Side-chain swaps in a minibinder against Hspc4-1

The target was the Hspc4-1 protein: MNLVRWTPFGEFDHLVRSLEQSRSPVRRADWLPLVDIRESVESYHIDVEVPAVAAEDLSVTVAEGVLNVSGERRSAVSDEDNRTHRTERRYGRFERSFSLPEDADPEAISAESRDGVLYLSIAKRAPEVAKKIDVKVS

The starting binder was: SEEEKEQERLIRESDMIRFEVARLKRKVKEGKLSKEELLKFAKKHSKLFERLAKFFGIPYSEEMVEALLKEGGESTWLKYLDFLQEMFKKVQ

Folding the sequences together gives this model.
């Protein structure tokens, strides 16, 4: 909504409202787990929603600054023993890749799978500027 | 479908910058982000953001964003970065 002559603020406010009111896009055929990305003072975090995925079916790797999370959700239901009326859950292999920021330490990554969520934590590198300041002062 | 293929490409390309956007937000909140840094970031990824906005059927232009970021202050910058993160969230 533009209350004055053309300005970028009113145009942008309209974009924000349009996005808020937009519907989710057409459902994908393949499954990609939802993620949350968080940052704490000492670490970056990725929470990956992977319900019903066994730990042995999860893989977390890092190469060239890219963190890769992959795995497979297997269907446990046999058609021989059941009548399926509707399948809304997605199954199969998935993969998500994230470029790590420059201050993330690829050697300091931990992973924990709990309650259907894979919690990844990537520690930040020690600040180089802080070390230089300490040496000069002392 | 072609729409589904584009959606997957948008998700994967967004994943490559989600941490950078999060860090930019932190820098704004700490008063450590320059206007020049933010404009460079927005210009660098303008094609991706236009494609994301197009996927949702909303008009996004590099020219509008450049004016917005140049004329706005830190609260405007946070709104812009929040808007990007919302697109990343909704496309998945």

All structures and effects on binding described here were computed, not measured by experiment.

Binding was first evaluated for the binder swap D15Y, which was predicted to hurt it severely. In helix 1, D15 had formed a salt bridge with target R96 and rested against target F98. With tyrosine, the complex could not be modelled reliably. Lost charge pairing, the bulk of the ring, or both may have been responsible, and the starting binder remained the parent.

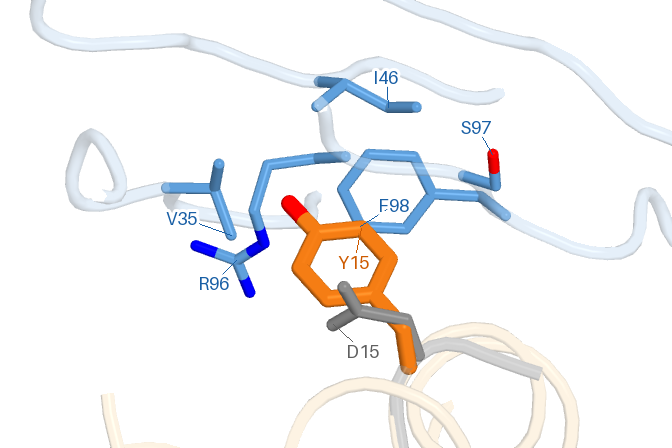
D15Y laid onto the parent's pose near target R96 and F98, with the old side chain gray, the new one orange and target residues blue. These views use one predicted model apiece and draw its polar contacts as dashes; the text follows the consensus of the predictions, so the two can differ.

Within the binder, the I58D swap sharply decreased predicted affinity. The loop residue I58 had lain against S18 and L19 of a target helix, whereas the variant had no dependable placement. A carboxylate was probably costly to bury beside a leucine, and the swap was dropped.

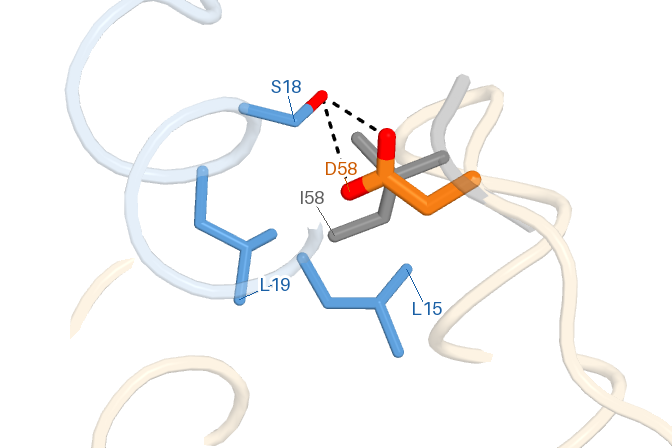
I58D beside target L15, S18 and L19.

The binder was next altered by K79W, and its modelled grip stayed much as it was. K79, in helix 4, had only grazed target F12, while tryptophan reached target T7 and V16. Losses elsewhere, including the packing of binder R23 against target Y44 and P101, may have offset that gain. The parent was retained.

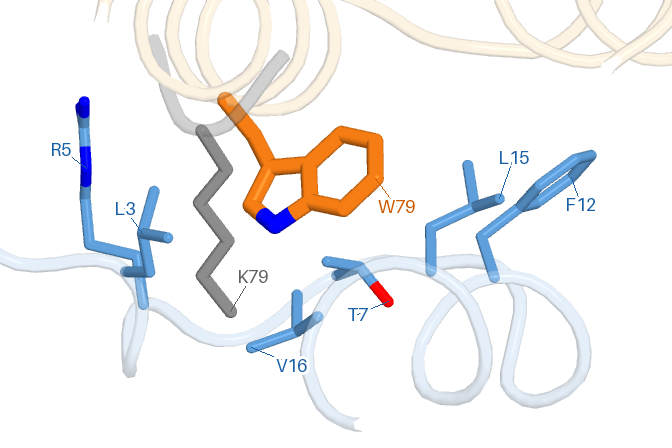
K79W with target T7, F12 and V16.

The computed effect of A67W on binding was roughly neutral. Tryptophan kept this helix 3 position against target P8 and added contact with target W6. The site evidently had room for a large ring but offered little reward for it, and alanine stayed.

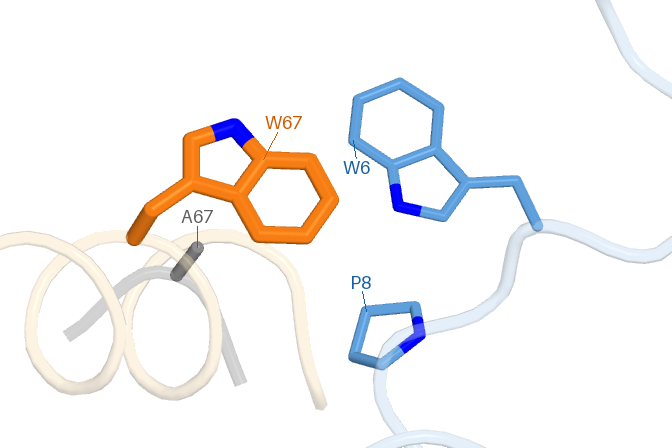
A67W next to target W6 and P8.

Predicted binding under G72L was greatly impaired. G72 sat in a binder loop, just brushing target F9, and the leucine variant gave no trustworthy complex. The loop may have needed glycine's backbone freedom or its small size. The swap was discarded.

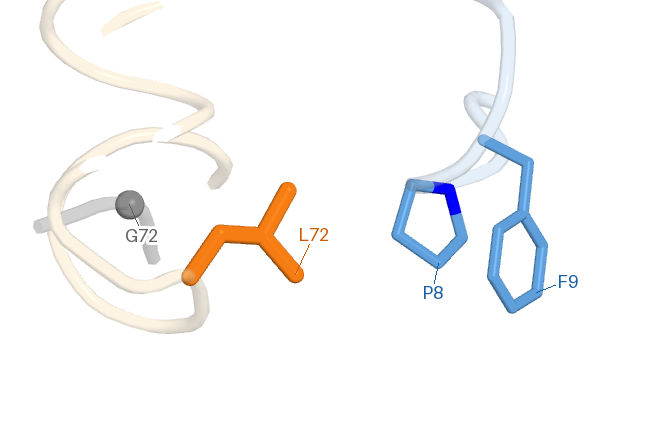
G72L near target P8 and F9.

Binding was evaluated for E71K/K90R, which neither helped nor hurt appreciably in the prediction. In helix 3, lysine gave up the contacts of E71 with target P8 and F9. In helix 4, K90 had hydrogen-bonded to the target backbone at L19, E20 and S22, and to the S22 side chain; arginine kept the bond to L19 and lay against L19 and E20. A new hydrogen bond from binder Q7 to the backbone of target V26 may have helped compensate. Neither swap was kept.

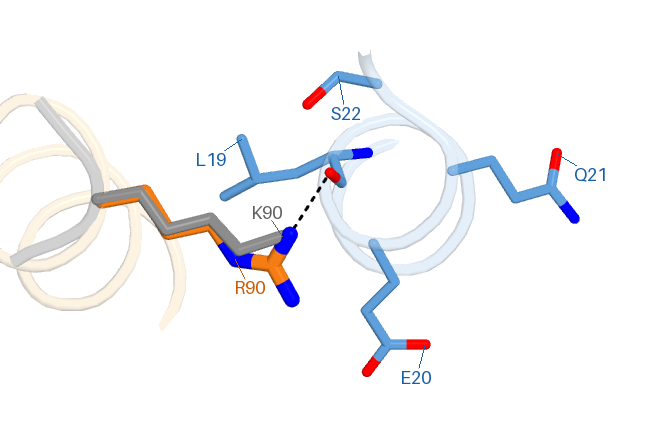
K90R alongside target L19, E20 and S22.

The paired helix 1 swaps I11Y/R26S greatly decreased the binder's expected affinity. I11 had nestled against target R28 and L32, and R26 had formed a salt bridge with target E39. No reliable structure emerged, and possible crowding by tyrosine could not be separated from loss of the ion pair. Both swaps were dropped.

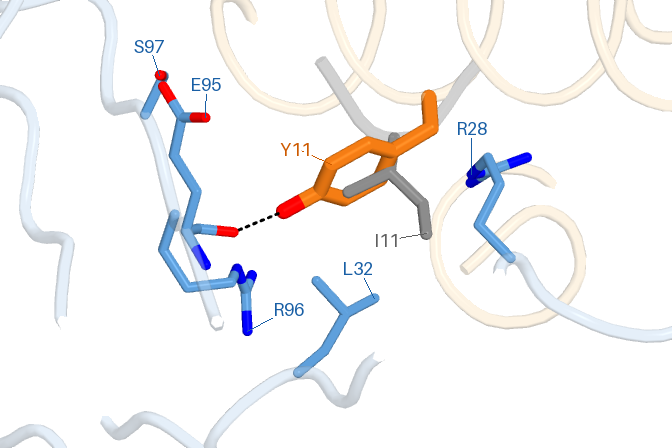
I11Y among target R28, L32 and R96.

The binder was altered by I58L, and its predicted grip was thereby tightened. Leucine preserved the contacts with target S18 and L19 and also reached target L15, although binder K90 lost its hydrogen bond to the side chain of target S22. Together with I58D, this suggested a nonpolar site that was better filled when the side chain branched farther from the backbone. This variant became the parent.

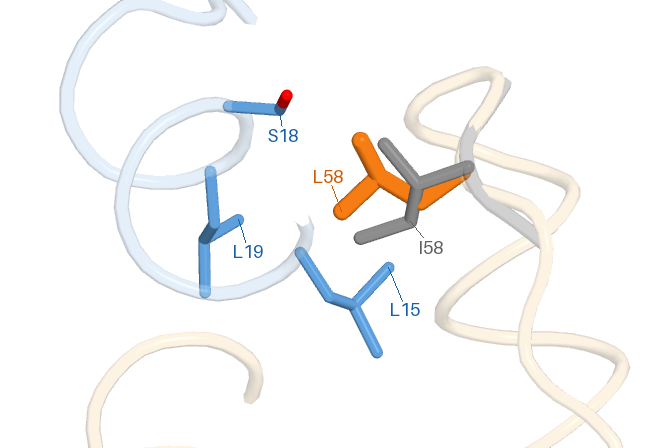
I58L beside target L15, S18 and L19.

The effect of F19S/Q92V on computed binding was strongly detrimental. F19, in helix 1, had occupied a hydrophobic patch formed by target I37, Y44, I46 and P101. The binder's terminal Q92 had touched target L34 and hydrogen-bonded to target R96 and the V35 backbone. The variant could not be placed with confidence and was set aside. Serine lacks the ring and valine the side-chain amide, so either swap could have done the damage.

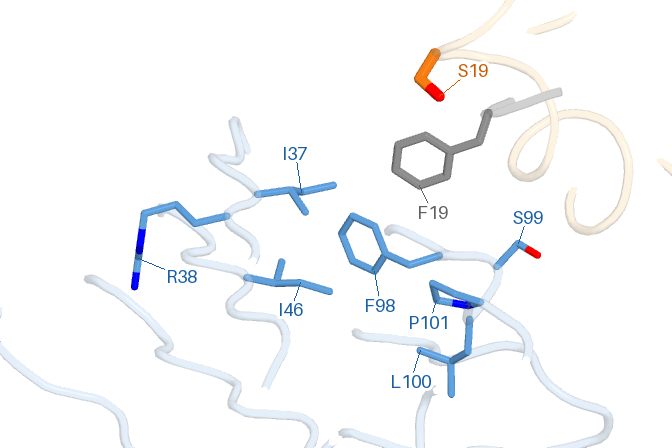
F19S with target I37, I46, F98 and P101.

Modelled binding under R23E was impaired. R23, in helix 1, had stretched across target Y44 and P101 and made a salt bridge with target D103, whereas glutamate found no lasting partner. Charge reversal probably turned attraction to this acidic loop into repulsion, and arginine was retained.

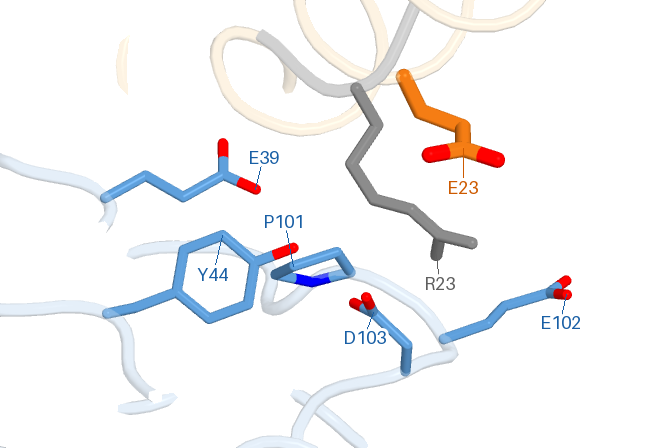
R23E near target Y44, P101 and D103.

Binding was evaluated for E50M/E74D, which was predicted to help. Neither position, in helices 2 and 4 respectively, made persistent contact with the target before or after. Elsewhere, binder R18 and F19 gained contact with target F98, and binder Q92 lost its bond to the backbone of target V35. These shifts did not clearly explain the gain, and neither swap could be credited alone. Both passed into the new parent.

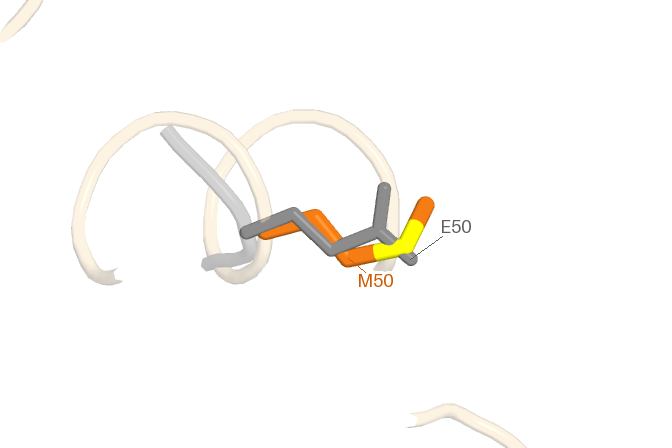
E50M, with no target residue close enough to be drawn.

Within helix 4, the F83Q swap steeply decreased predicted affinity. F83 had covered F12, L15, V16 and L19 on the nonpolar face of the target helix, and the variant yielded no credible complex. A polar amide was presumably a poor substitute for the ring on so greasy a surface, and phenylalanine stayed.

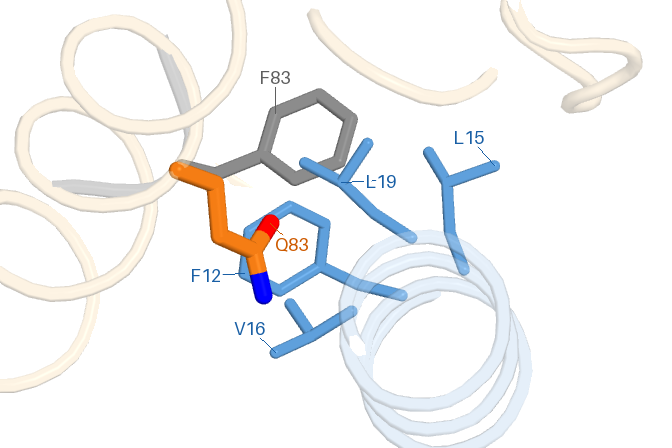
F83Q laid onto the parent's pose, with target F12, L15, V16 and L19.

The binder was altered in helix 3 by M64F/L68F, which loosened its computed grip. F64 kept methionine's contacts with target P8, E11 and F12 but lost target W6, while F68 met target P8, F9 and F12 just as leucine had. The stiffer rings reached no new partners and perhaps fitted less well, though their separate effects were unknown. The parent was unchanged.

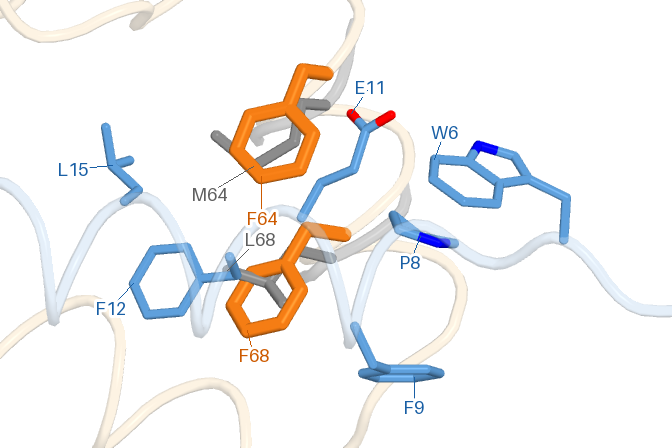
M64F/L68F with target W6, P8, F9, E11 and F12.

The predicted effect of K90E on binding was highly detrimental. Lysine had lain against target L19 and hydrogen-bonded to the backbone of target L19, E20 and S22, at the end of the helix; glutamate held none of these contacts. The carbonyls there probably called for a positive hydrogen-bond donor, consistent with the tolerance of arginine in E71K/K90R. Lysine was kept.

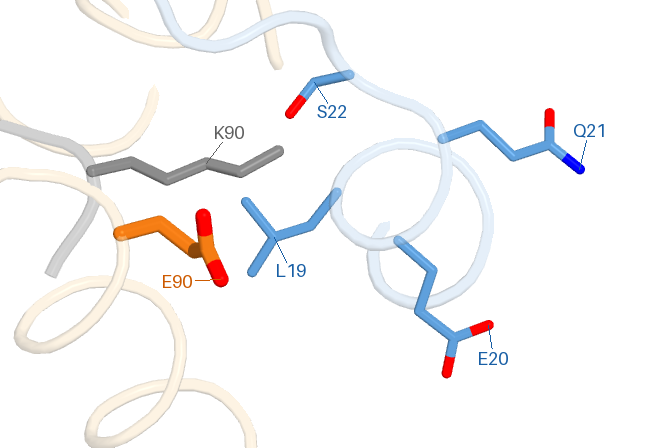
K90E alongside target L19, E20 and S22.

Under Y80R, expected binding was severely impaired. Arginine at this helix 4 position still touched target F12, as tyrosine had, but binder L58 parted from target L15 and binder M64 from target E11, among other shifts. A charge within this hydrophobic cluster may have disturbed the surrounding packing. The swap was not adopted.

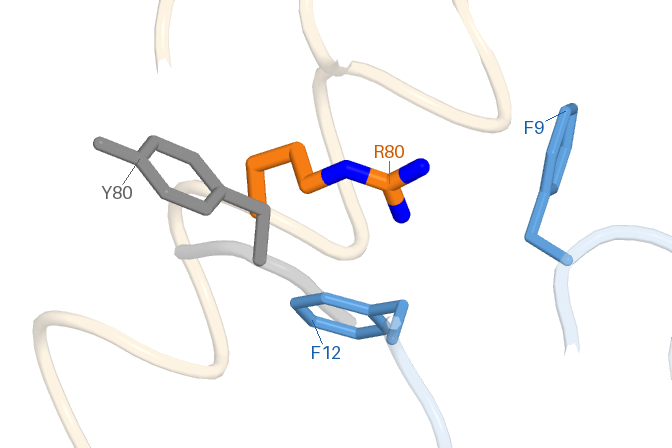
Y80R next to target F9 and F12.

Binding was evaluated for A22L, which helped according to the prediction. A22, in helix 1, had scarcely reached target I37 and E39, whereas leucine settled against target I37 and R38, plausibly filling spare room over the strand. Binder E4 and Q7 also gained hydrogen bonds to the target's A29 backbone and R28, respectively, while binder R26 lost its packing against target E39. The swap was carried forward.

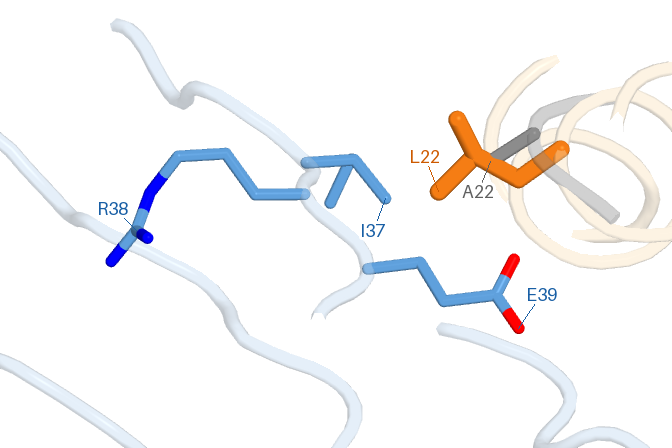
A22L with target I37, R38 and E39.

The best design, predicted to bind far better than the starting one, combined A22L/E50M/I58L/E74D: SEEEKEQERLIRESDMIRFEVLRLKRKVKEGKLSKEELLKFAKKHSKLFMRLAKFFGLPYSEEMVEALLKEGGDSTWLKYLDFLQEMFKKVQ

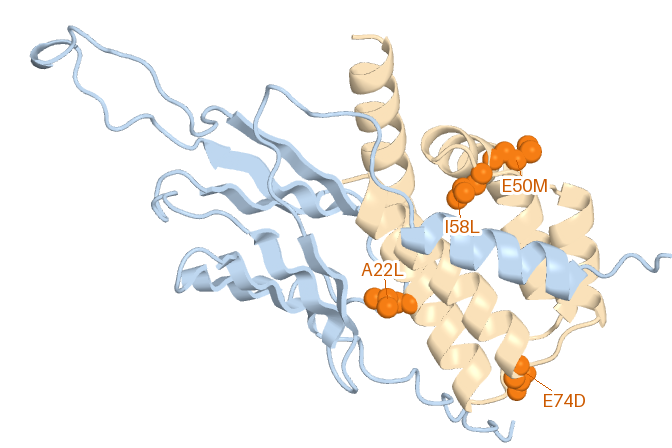
The whole final complex, with the target pale blue, the binder pale orange and side chains that differ from the start as orange spheres.

Overall, the predictions favored a binder that covered both the target's helix and its strands with nonpolar side chains. Along the helix from target P8 to L19, they favored aromatic rings at binder positions 80 and 83, leucine over isoleucine at 58, and M64 with L68 over a pair of phenylalanines. Over the strands around target I37, they favored binder L22 beside F19, although F19 was replaced only together with Q92. Polar contacts bordered these patches: an acid at binder position 15 for target R96, a base at 23 for target D103, and a positive donor at 90 for the end of the target helix. Away from the interface, binder M50 and D74 were favored as a pair, for unclear reasons.

The predictions argued against putting charged or polar groups into the hydrophobic contacts, reversing the charge of binder R23 or K90, and replacing binder G72 with a bulky residue. Extra size alone was not enough, since tryptophan at binder position 67 or 79 touched more of the target without improving predicted binding.